The target was the Butirosin biosynthesis protein from Viridiplantae.

Target sequence: MASSSSSASSEGQSTIPSQPTDLTQLNNESDFQSLLSSDRYLSICGFGSLLSERSARSTFPDLINFRIAKLNGFRRVFAHVAPIFFERGIANPLTQEISSLSVEPFEGETLLVTVFEIKESEIPSFIEREHEFRFLAVVPETLDGIPFNRPAVLCGRYSDEEYFQFRCKGSKEIYFQRYGRYGIDKIWRDDILPCRVYLRHCVLAAKNLSDVAYNNFLDHTFLGDRKTTIREYLDTKGSGIMEEEPPELLKTRYGG

Starting minibinder sequence: GMTIAEYAILVMRFFKSQGLDIDDDDIDNAKGMSDEELKKTIRKYFYEANGYPWNLEALLSFYY

Computed backbone of the complex, before any changes:
């Protein structure tokens, strides 16, 4: 799926951590089932490509209640080397403009995110599509600061070692099939730059949501150094990115 | 870890499965190549498959 990646061992009896370092991770399909509403819907929290309703519906055609929300305690960072950008020919390995977004715990940050619901039947596809990430149960808030009644699933980063051991099962062959085939030897890096097409897409998606979401994206999303904001980057080394059209076949997918 | 020859064969078999023009004779010939010939072969197929150069030494350090 286009870089909407996204895309969580504790017993999940309605206890949701109030602090980032005490987060409930979801490890299997039954953990997800514990988060279903009475109507059998799961809430998803989107922070990158899933800020776009079009992108979300391309993956989850029957989603409902697509809406903006606040998420406290996480920062949004362009530190994930995404294989899909290599597959689609939009990664630039020569300039190292190859990254998509991930989120990681960070006290004091507030992100503007999206939340929407998918049916139980879509959960296996969600898990498979987001195999690059750990799944975390989080409680977003309305823009007025009212916590949601149910947790949403957020795709958080692994370390490279965690990913290799848990998602590749310690197999270098599985790692090659997923990453090595593109020459990717490290999945999370602090020394890479955003994929240009993906960055433009995410900025447009945030802008389409609201002025508040747009400014939050620009001022509270960071390069891998966790210091340079996207606003600063677009004004400097990233100038021109917002004026570049995606490749013709990808214009709808990465159009904001 | 994998030897350079084992890695080259993994690379060749995978890219053959993806449609690159590699046959069983190519793979058999790799078994008799020197380390330098194997590195050249790996670089060739990665470039043919992906269209860009990359740092082979970093990839090899992952597999050693």
């Amino acid at each position: 799926m286009a870089s909407s990646s996204s895309s969580a061992s504790s017993e999940g009896q309605s206890t949701i951590p109030s602090q980032p370092t005490d987060l409930t991770q979801l490890n299997n399909e039954s953990d997800f089932q514990s988060l279903l509403s009475s109507d059998r819907y799961l809430s998803i929290c989107g922070f990158g490509s899933l800020l776009s309703e079009r992108s979300a519906r391309s993956t989850f055609p029957d989603l409902i209640n697509f809406r903006i929300a606040k998420l406290n305690g996480f920062r949004r960072v362009f530190a994930h080397v995404a294989p899909i950008f290599f597959e689609r020919g939009i990664a630039n390995p020569l300039t190292q403009e190859i990254s998509s977004l991930s989120v990681e715990p960070f006290e004091g940050e507030t992100l503007l995110v999206t939340v929407f619901e998918i049916k139980e039947s879509e959960i296996p596809s969600f898990i498979e599509r987001e195999h690059e990430f750990r799944f975390l149960a989080v409680v977003p808030e309305t823009l007025d600061g009212i916590p949601f009644n149910r947790p949403a699933v957020l795709c958080g980063r692994y370390s490279d070692e965690e990913y290799f051991q848990f998602r590749c099962k310690g197999s270098k062959e599985i790692y090659f099939q997923r990453y090595g085939r593109y020459g990717i030897d490290k999945i999370w890096r602090d020394d890479i730059l955003p994929c240009r097409v993906y960055l433009r897409h995410c900025v447009l998606a945030a802008k389409n949501l609201s002025d508040v979401a747009y400014n939050n994206f620009l001022d509270h999303t960071f390069l891998g150094d966790r210091k340079t904001t996207i606003r600063e980057y677009l004004d400097t080394k990233g100038s021109g990115i917002m004026e570049e059209e995606p490749p013709e076949l990808l214009k709808t997918r990465y159009g904001g | 870890g994998m030897t350079i020859a084992e890695y080259a064969i993994l690379v060749m078999r995978f890219f053959k499965s993806q449609g690159l023009d590699i046959d069983d004779d190519d793979i058999d010939n790799a078994k008799g190549m020197s380390d330098e010939e194997l590195k050249k072969t790996i670089r060739k197929y990665f470039y043919e498959a992906n269209g860009y150069p990359w740092n082979l030494e970093a990839l090899l350090s992952f597999y050693y």

All structures and binding outcomes described here were computed rather than measured.

Once Q18M was made in helix 1 of the binder, the predicted interaction was weaker than in the starting design, which served as the first reference. Q18 had formed a hydrogen bond to target R181. Methionine lacks the amide group, a likely reason for the loss, although its own position was uncertain.

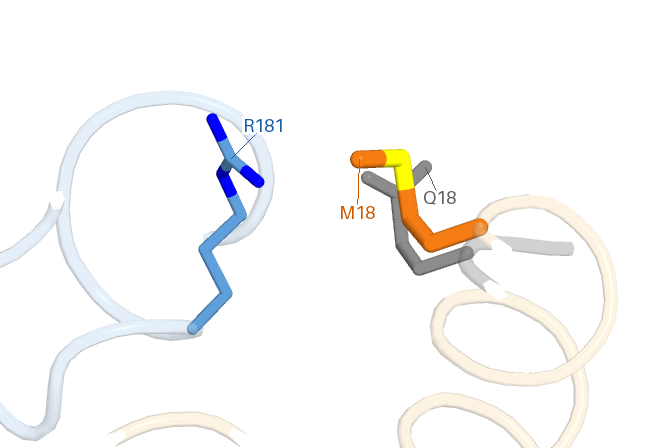
Q18M is shown beside target R181, with the old side chain gray, the new one orange and the target residue blue. In every panel, a dashed line is a polar contact in that particular model; the discussion ignores those that don't recur across predictions.

With F14E and F46E together, predicted affinity fell sharply. Binder F14, in helix 1, had rested against target F176, Q177 and R181, and F46, in helix 3, against target F176, G180 and G183. The variant could not be placed reliably. Burying carboxylates in place of aromatic rings is usually costly, but the two effects could not be separated.

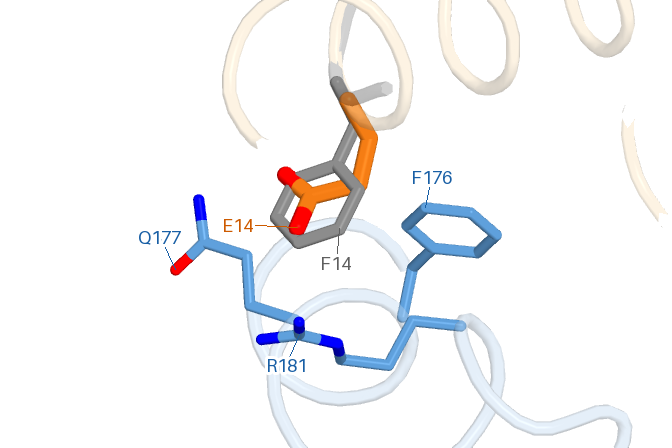
F14E is overlaid on the reference pose near target F176, Q177 and R181.

In the variant combining W54D and Y63W, the binder's modelled hold was weaker. Loop residue W54 had touched target G183, while Y63, in helix 4, had lain against target K172 and F176 and hydrogen-bonded to the K172 backbone. Either the added charge or the loss of the tyrosine hydroxyl could have been responsible.

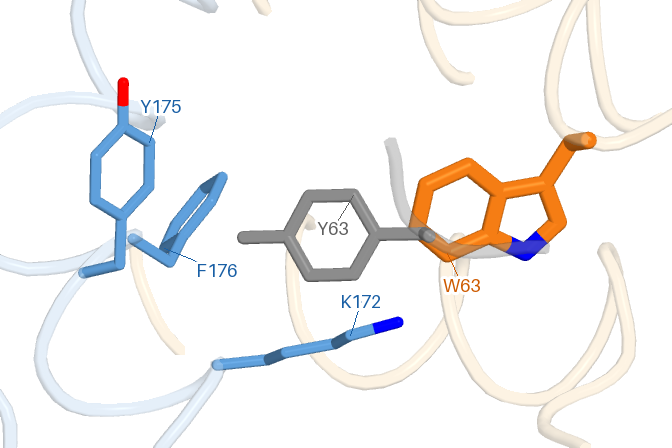
Y63W is overlaid on the reference pose near target K172, Y175 and F176.

In the N50Q variant, predicted recognition of the target was far poorer than in the reference. N50, in helix 3, had hydrogen-bonded to the backbone of target R181. Glutamine keeps the amide but adds a methylene group, which suggested that this bond tolerated little extra reach, though no dependable structure confirmed it.

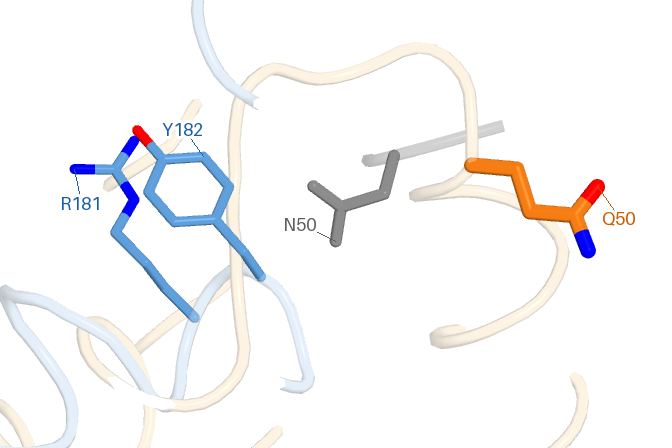
N50Q is overlaid on the reference pose near target R181 and Y182.

For the variant carrying Y52W and F62I, binding was predicted to deteriorate. Loop residue Y52 had covered target F86 and P93 and hydrogen-bonded to the Y182 backbone, while F62, in helix 4, had met target F164 and Y175. Tryptophan lacks the hydroxyl and isoleucine the aromatic face, so either change may have hurt.

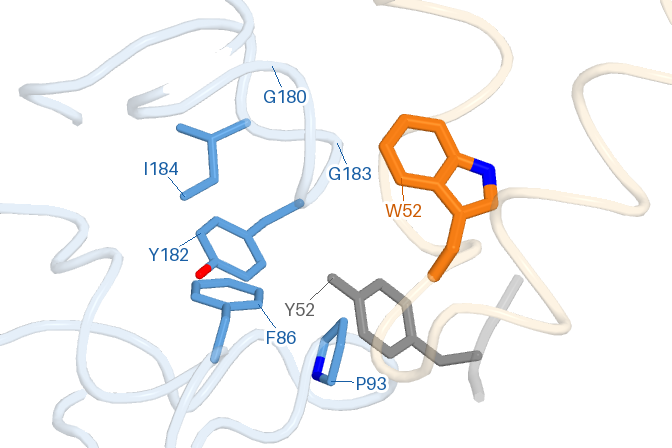
Y52W is overlaid on the reference pose among target residues including F86, P93 and Y182.

Modelled engagement of the target by the variant with M2H and V11F waned. M2, in the binder's N-terminal loop, had only grazed target E173, whereas V11, in helix 1, had contacted target F176. A larger side chain might have crowded F176, but V11F was not tested alone.

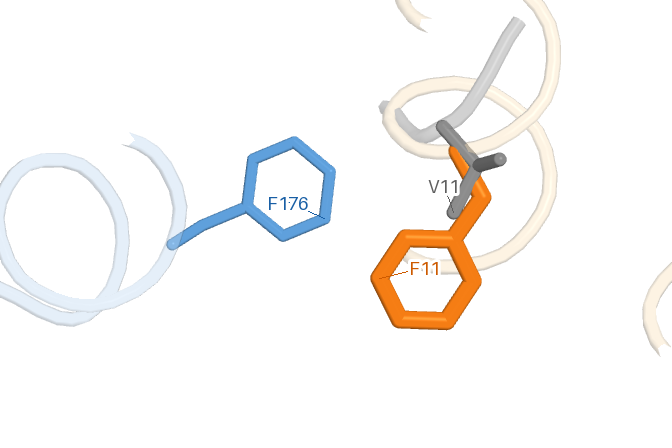
V11F is shown beside target F176.

Once M2R was made, the predicted interaction was undermined. Arginine might have been expected to pair with target E173, which methionine had brushed, but no reliable arrangement emerged. The contacts did not explain this loss.

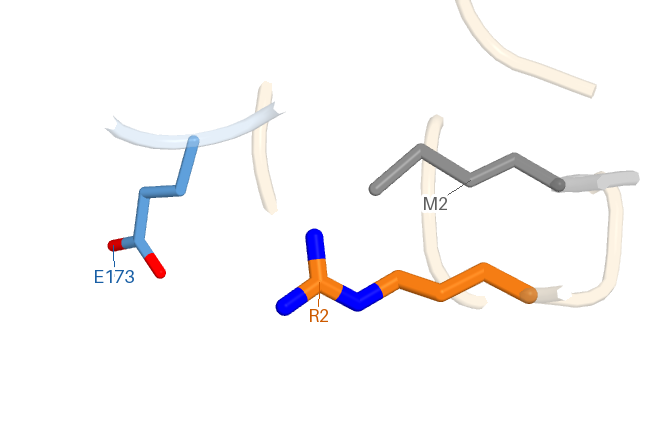
M2R is shown beside target E173.

With F46L, computed affinity went down. Leucine kept this helix 3 position hydrophobic, but its shorter, branched side chain may have fitted poorly where the ring had met target F176, G180 and G183.

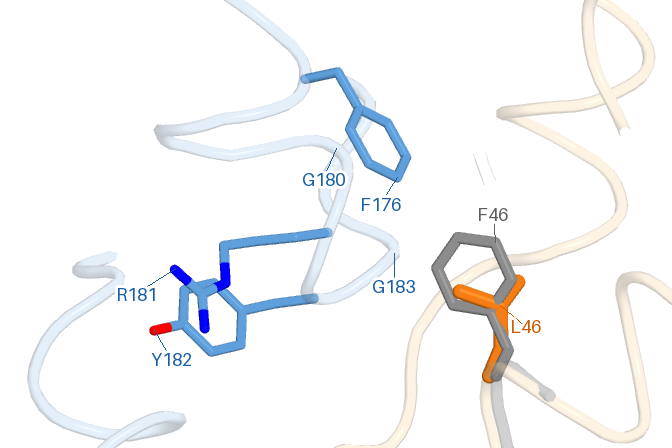
F46L is overlaid on the reference pose near target F176 and G180 through G183.

In the variant pairing A58L with F62H, both in helix 4, the binder's predicted hold was weaker. A58 had scarcely reached target D185, and F62 had leaned on target F164 and Y175. A more polar ring may have suited those aromatic residues less well, or leucine may have been awkward beside the aspartate. The starting design remained the reference.

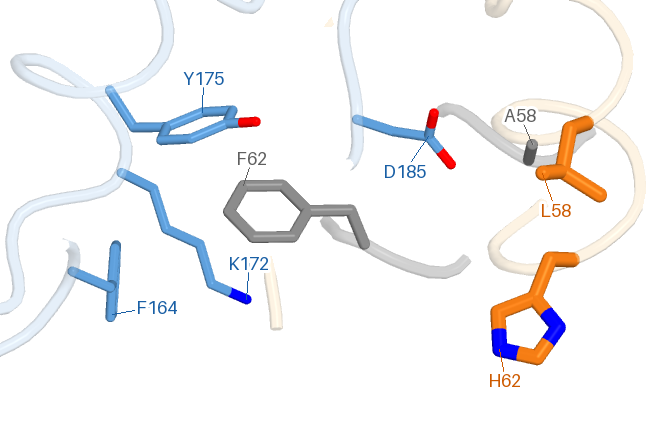
F62H and A58L are overlaid on the reference pose near target F164, K172, Y175 and D185.

In the Y7F variant, predicted recognition was greatly improved over the reference. Both rings, in helix 1, lay against target F176, and elsewhere binder F46 lost its contact with target G180. These contacts did not account for the gain, although removing a hydroxyl may have made the ring easier to bury. Y7F was carried forward into the new reference.

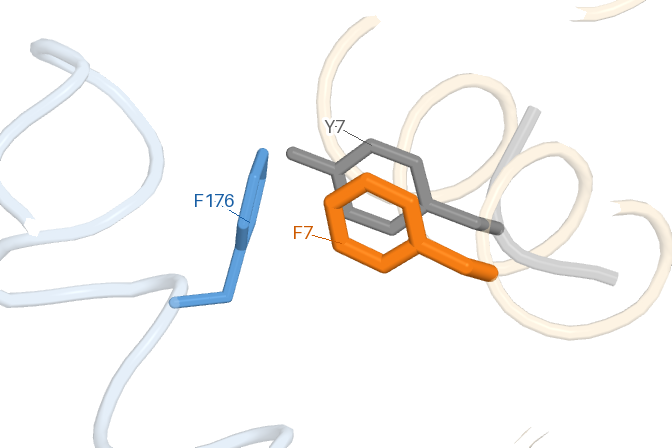
Y7F is shown beside target F176.

For the L10H variant, binding was expected to deteriorate. L10, in helix 1, had contacted target E173 and F176. Histidine kept the F176 contact and hydrogen-bonded to E173, and binder F46 gained a contact with target R181. However, binder F14 parted from target Q177, and binder F15 from target F176 and R181, which it touched in the reference. The new bond apparently did not repay the lost packing.

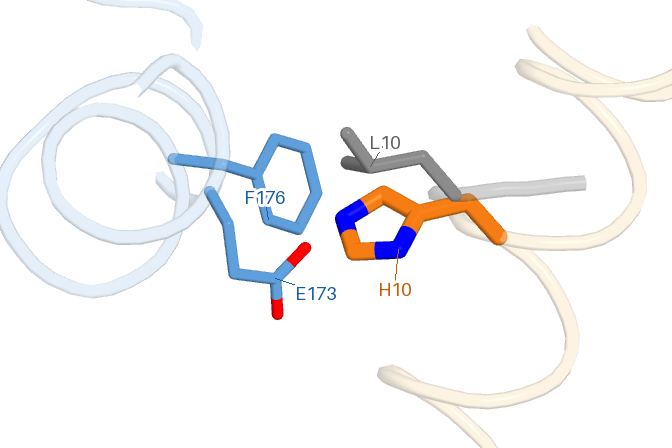
L10H is shown beside target E173 and F176.

Predicted engagement by the Y63Q variant waned sharply. In the reference, Y63 had made two hydrogen bonds with target K172 and pressed against K172 and F176. Glutamine held no lasting contact, and binder F15 lost touch with target R181. Binder Y64 newly met target D160, E161 and F164, but this seemed a poor substitute for the tyrosine at position 63.

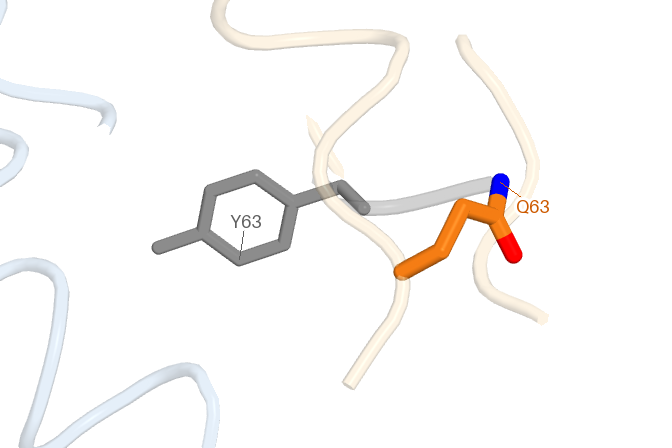
Y63Q is shown with the reference binder laid onto the new pose and no target residue close enough to draw.

Once F46M and N55D were made, the predicted interaction was strengthened. F46 had by then lain against target Y182 and G183, whereas M46 reached target F176 and R181. Loop position 55 made no stable contact before or after, and binder Y63 lost its hydrogen bond to the target K172 backbone. Flexible, unbranched methionine may have fitted where leucine had not, but neither change was isolated. Both entered the reference.

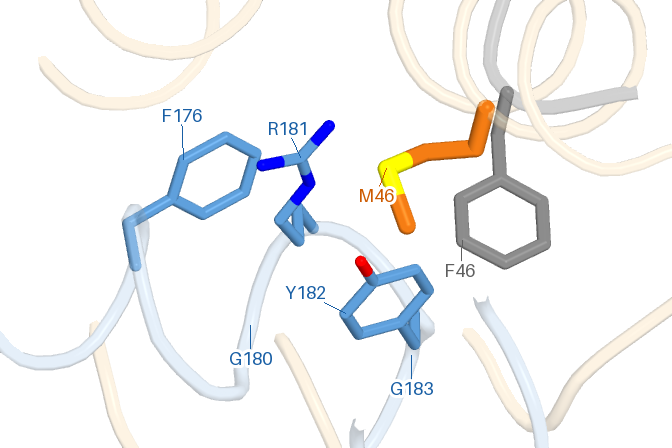
F46M is shown beside target F176 and G180 through G183.

With F15L, predicted affinity dropped steeply. F15, in helix 1, had spanned target F176 and R181. Leucine's placement was uncertain, but it probably could not replace a flat ring against both an aromatic side chain and an arginine.

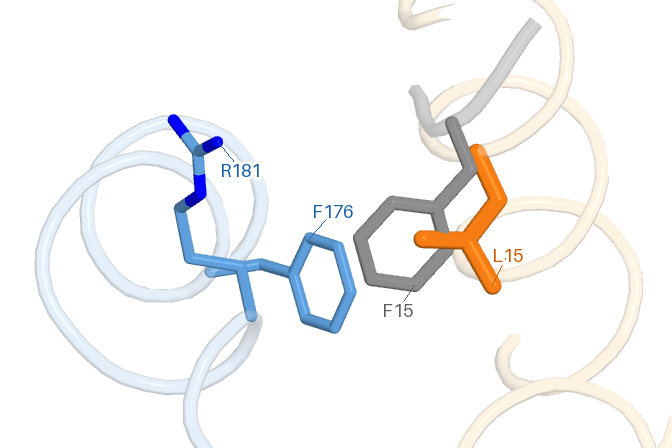
F15L is shown beside target F176 and R181.

In the variant combining L10S and Y52I, the binder's modelled hold was much weaker. Serine offered little of the nonpolar surface that L10 had presented to target E173 and F176. Isoleucine had neither a ring for target F86 and P93 nor a hydroxyl for the Y182 backbone. Either loss, or both, could have mattered.

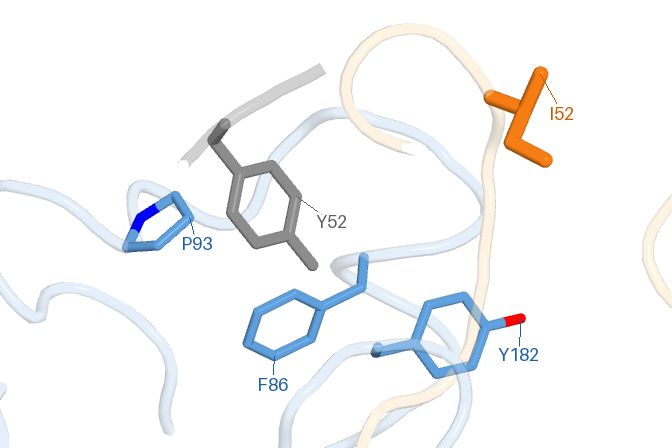
Y52I is overlaid on the reference pose near target F86, P93 and Y182.

In the A58E variant, predicted recognition was poorer than in the reference. Where alanine had made only glancing contact, glutamate brought a negative charge close to target D185. Binder P53 also separated from target L94, and binder L59 from target G183, consistent with repulsion shifting this part of the binder.

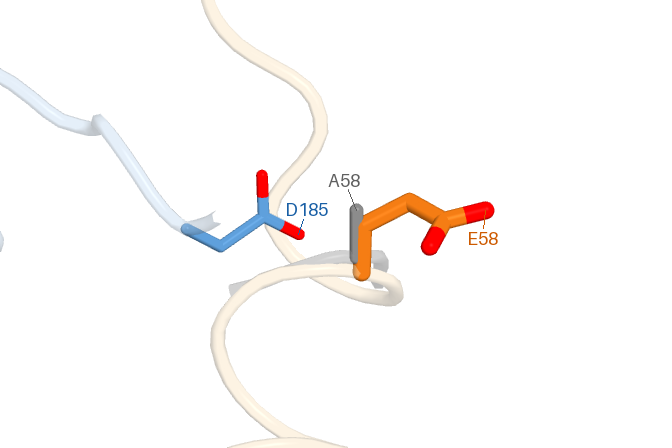
A58E is shown beside target D185.

For the W54V variant, binding was predicted to improve. In the reference, W54 no longer touched the target consistently, whereas valine settled against target G183, although binder M46 lost its contact with target F176. A compact nonpolar side chain may have fitted more readily against the glycine backbone. The change was kept.

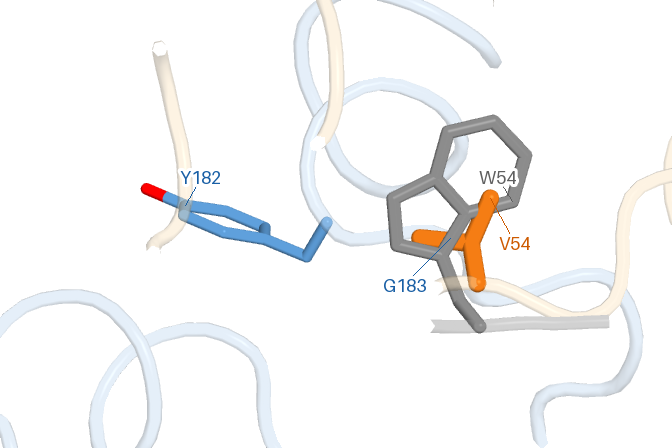
W54V is shown beside target Y182 and G183.

The best design overall carried Y7F, F46M, W54V and N55D. Its predicted binding was far better than that of the starting design, and its interface was modelled with confidence.

Final minibinder sequence: GMTIAEFAILVMRFFKSQGLDIDDDDIDNAKGMSDEELKKTIRKYMYEANGYPVDLEALLSFYY

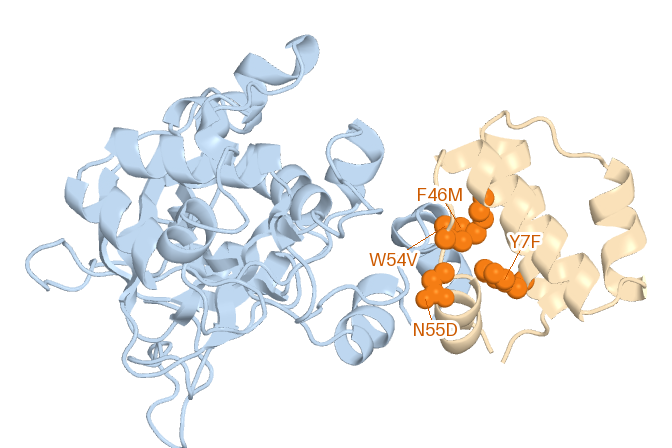
The final complex is shown with the target pale blue, the binder pale orange and the side chains that differ from the start as orange spheres.

The predictions favored a binder that surrounded target F176 with nonpolar side chains from helix 1: phenylalanine at positions 7, 14 and 15, supported by L10 and V11. Along target R181 to D185, they favored hydrogen bonds to the backbone from binder N50 and Y52, with nonpolar packing from V54, L59 and M46, the methionine having been tested only alongside D55. Aromatic binder residues completed the interface, with Y52 on target F86 and P93, F62 on target F164 and Y175, and Y63 on target K172 and F176.

The clearest things to avoid in the binder, judged from single changes, were a ring hydroxyl at position 7, histidine at 10, leucine at 15 or 46, methionine at 18, arginine at 2, a longer amide at 50, glutamine in place of the ring at 63, and a negative charge at 58 beside target D185. Overall, the predictions favored closely fitted nonpolar packing, with polar groups placed where they could reach the target's backbone.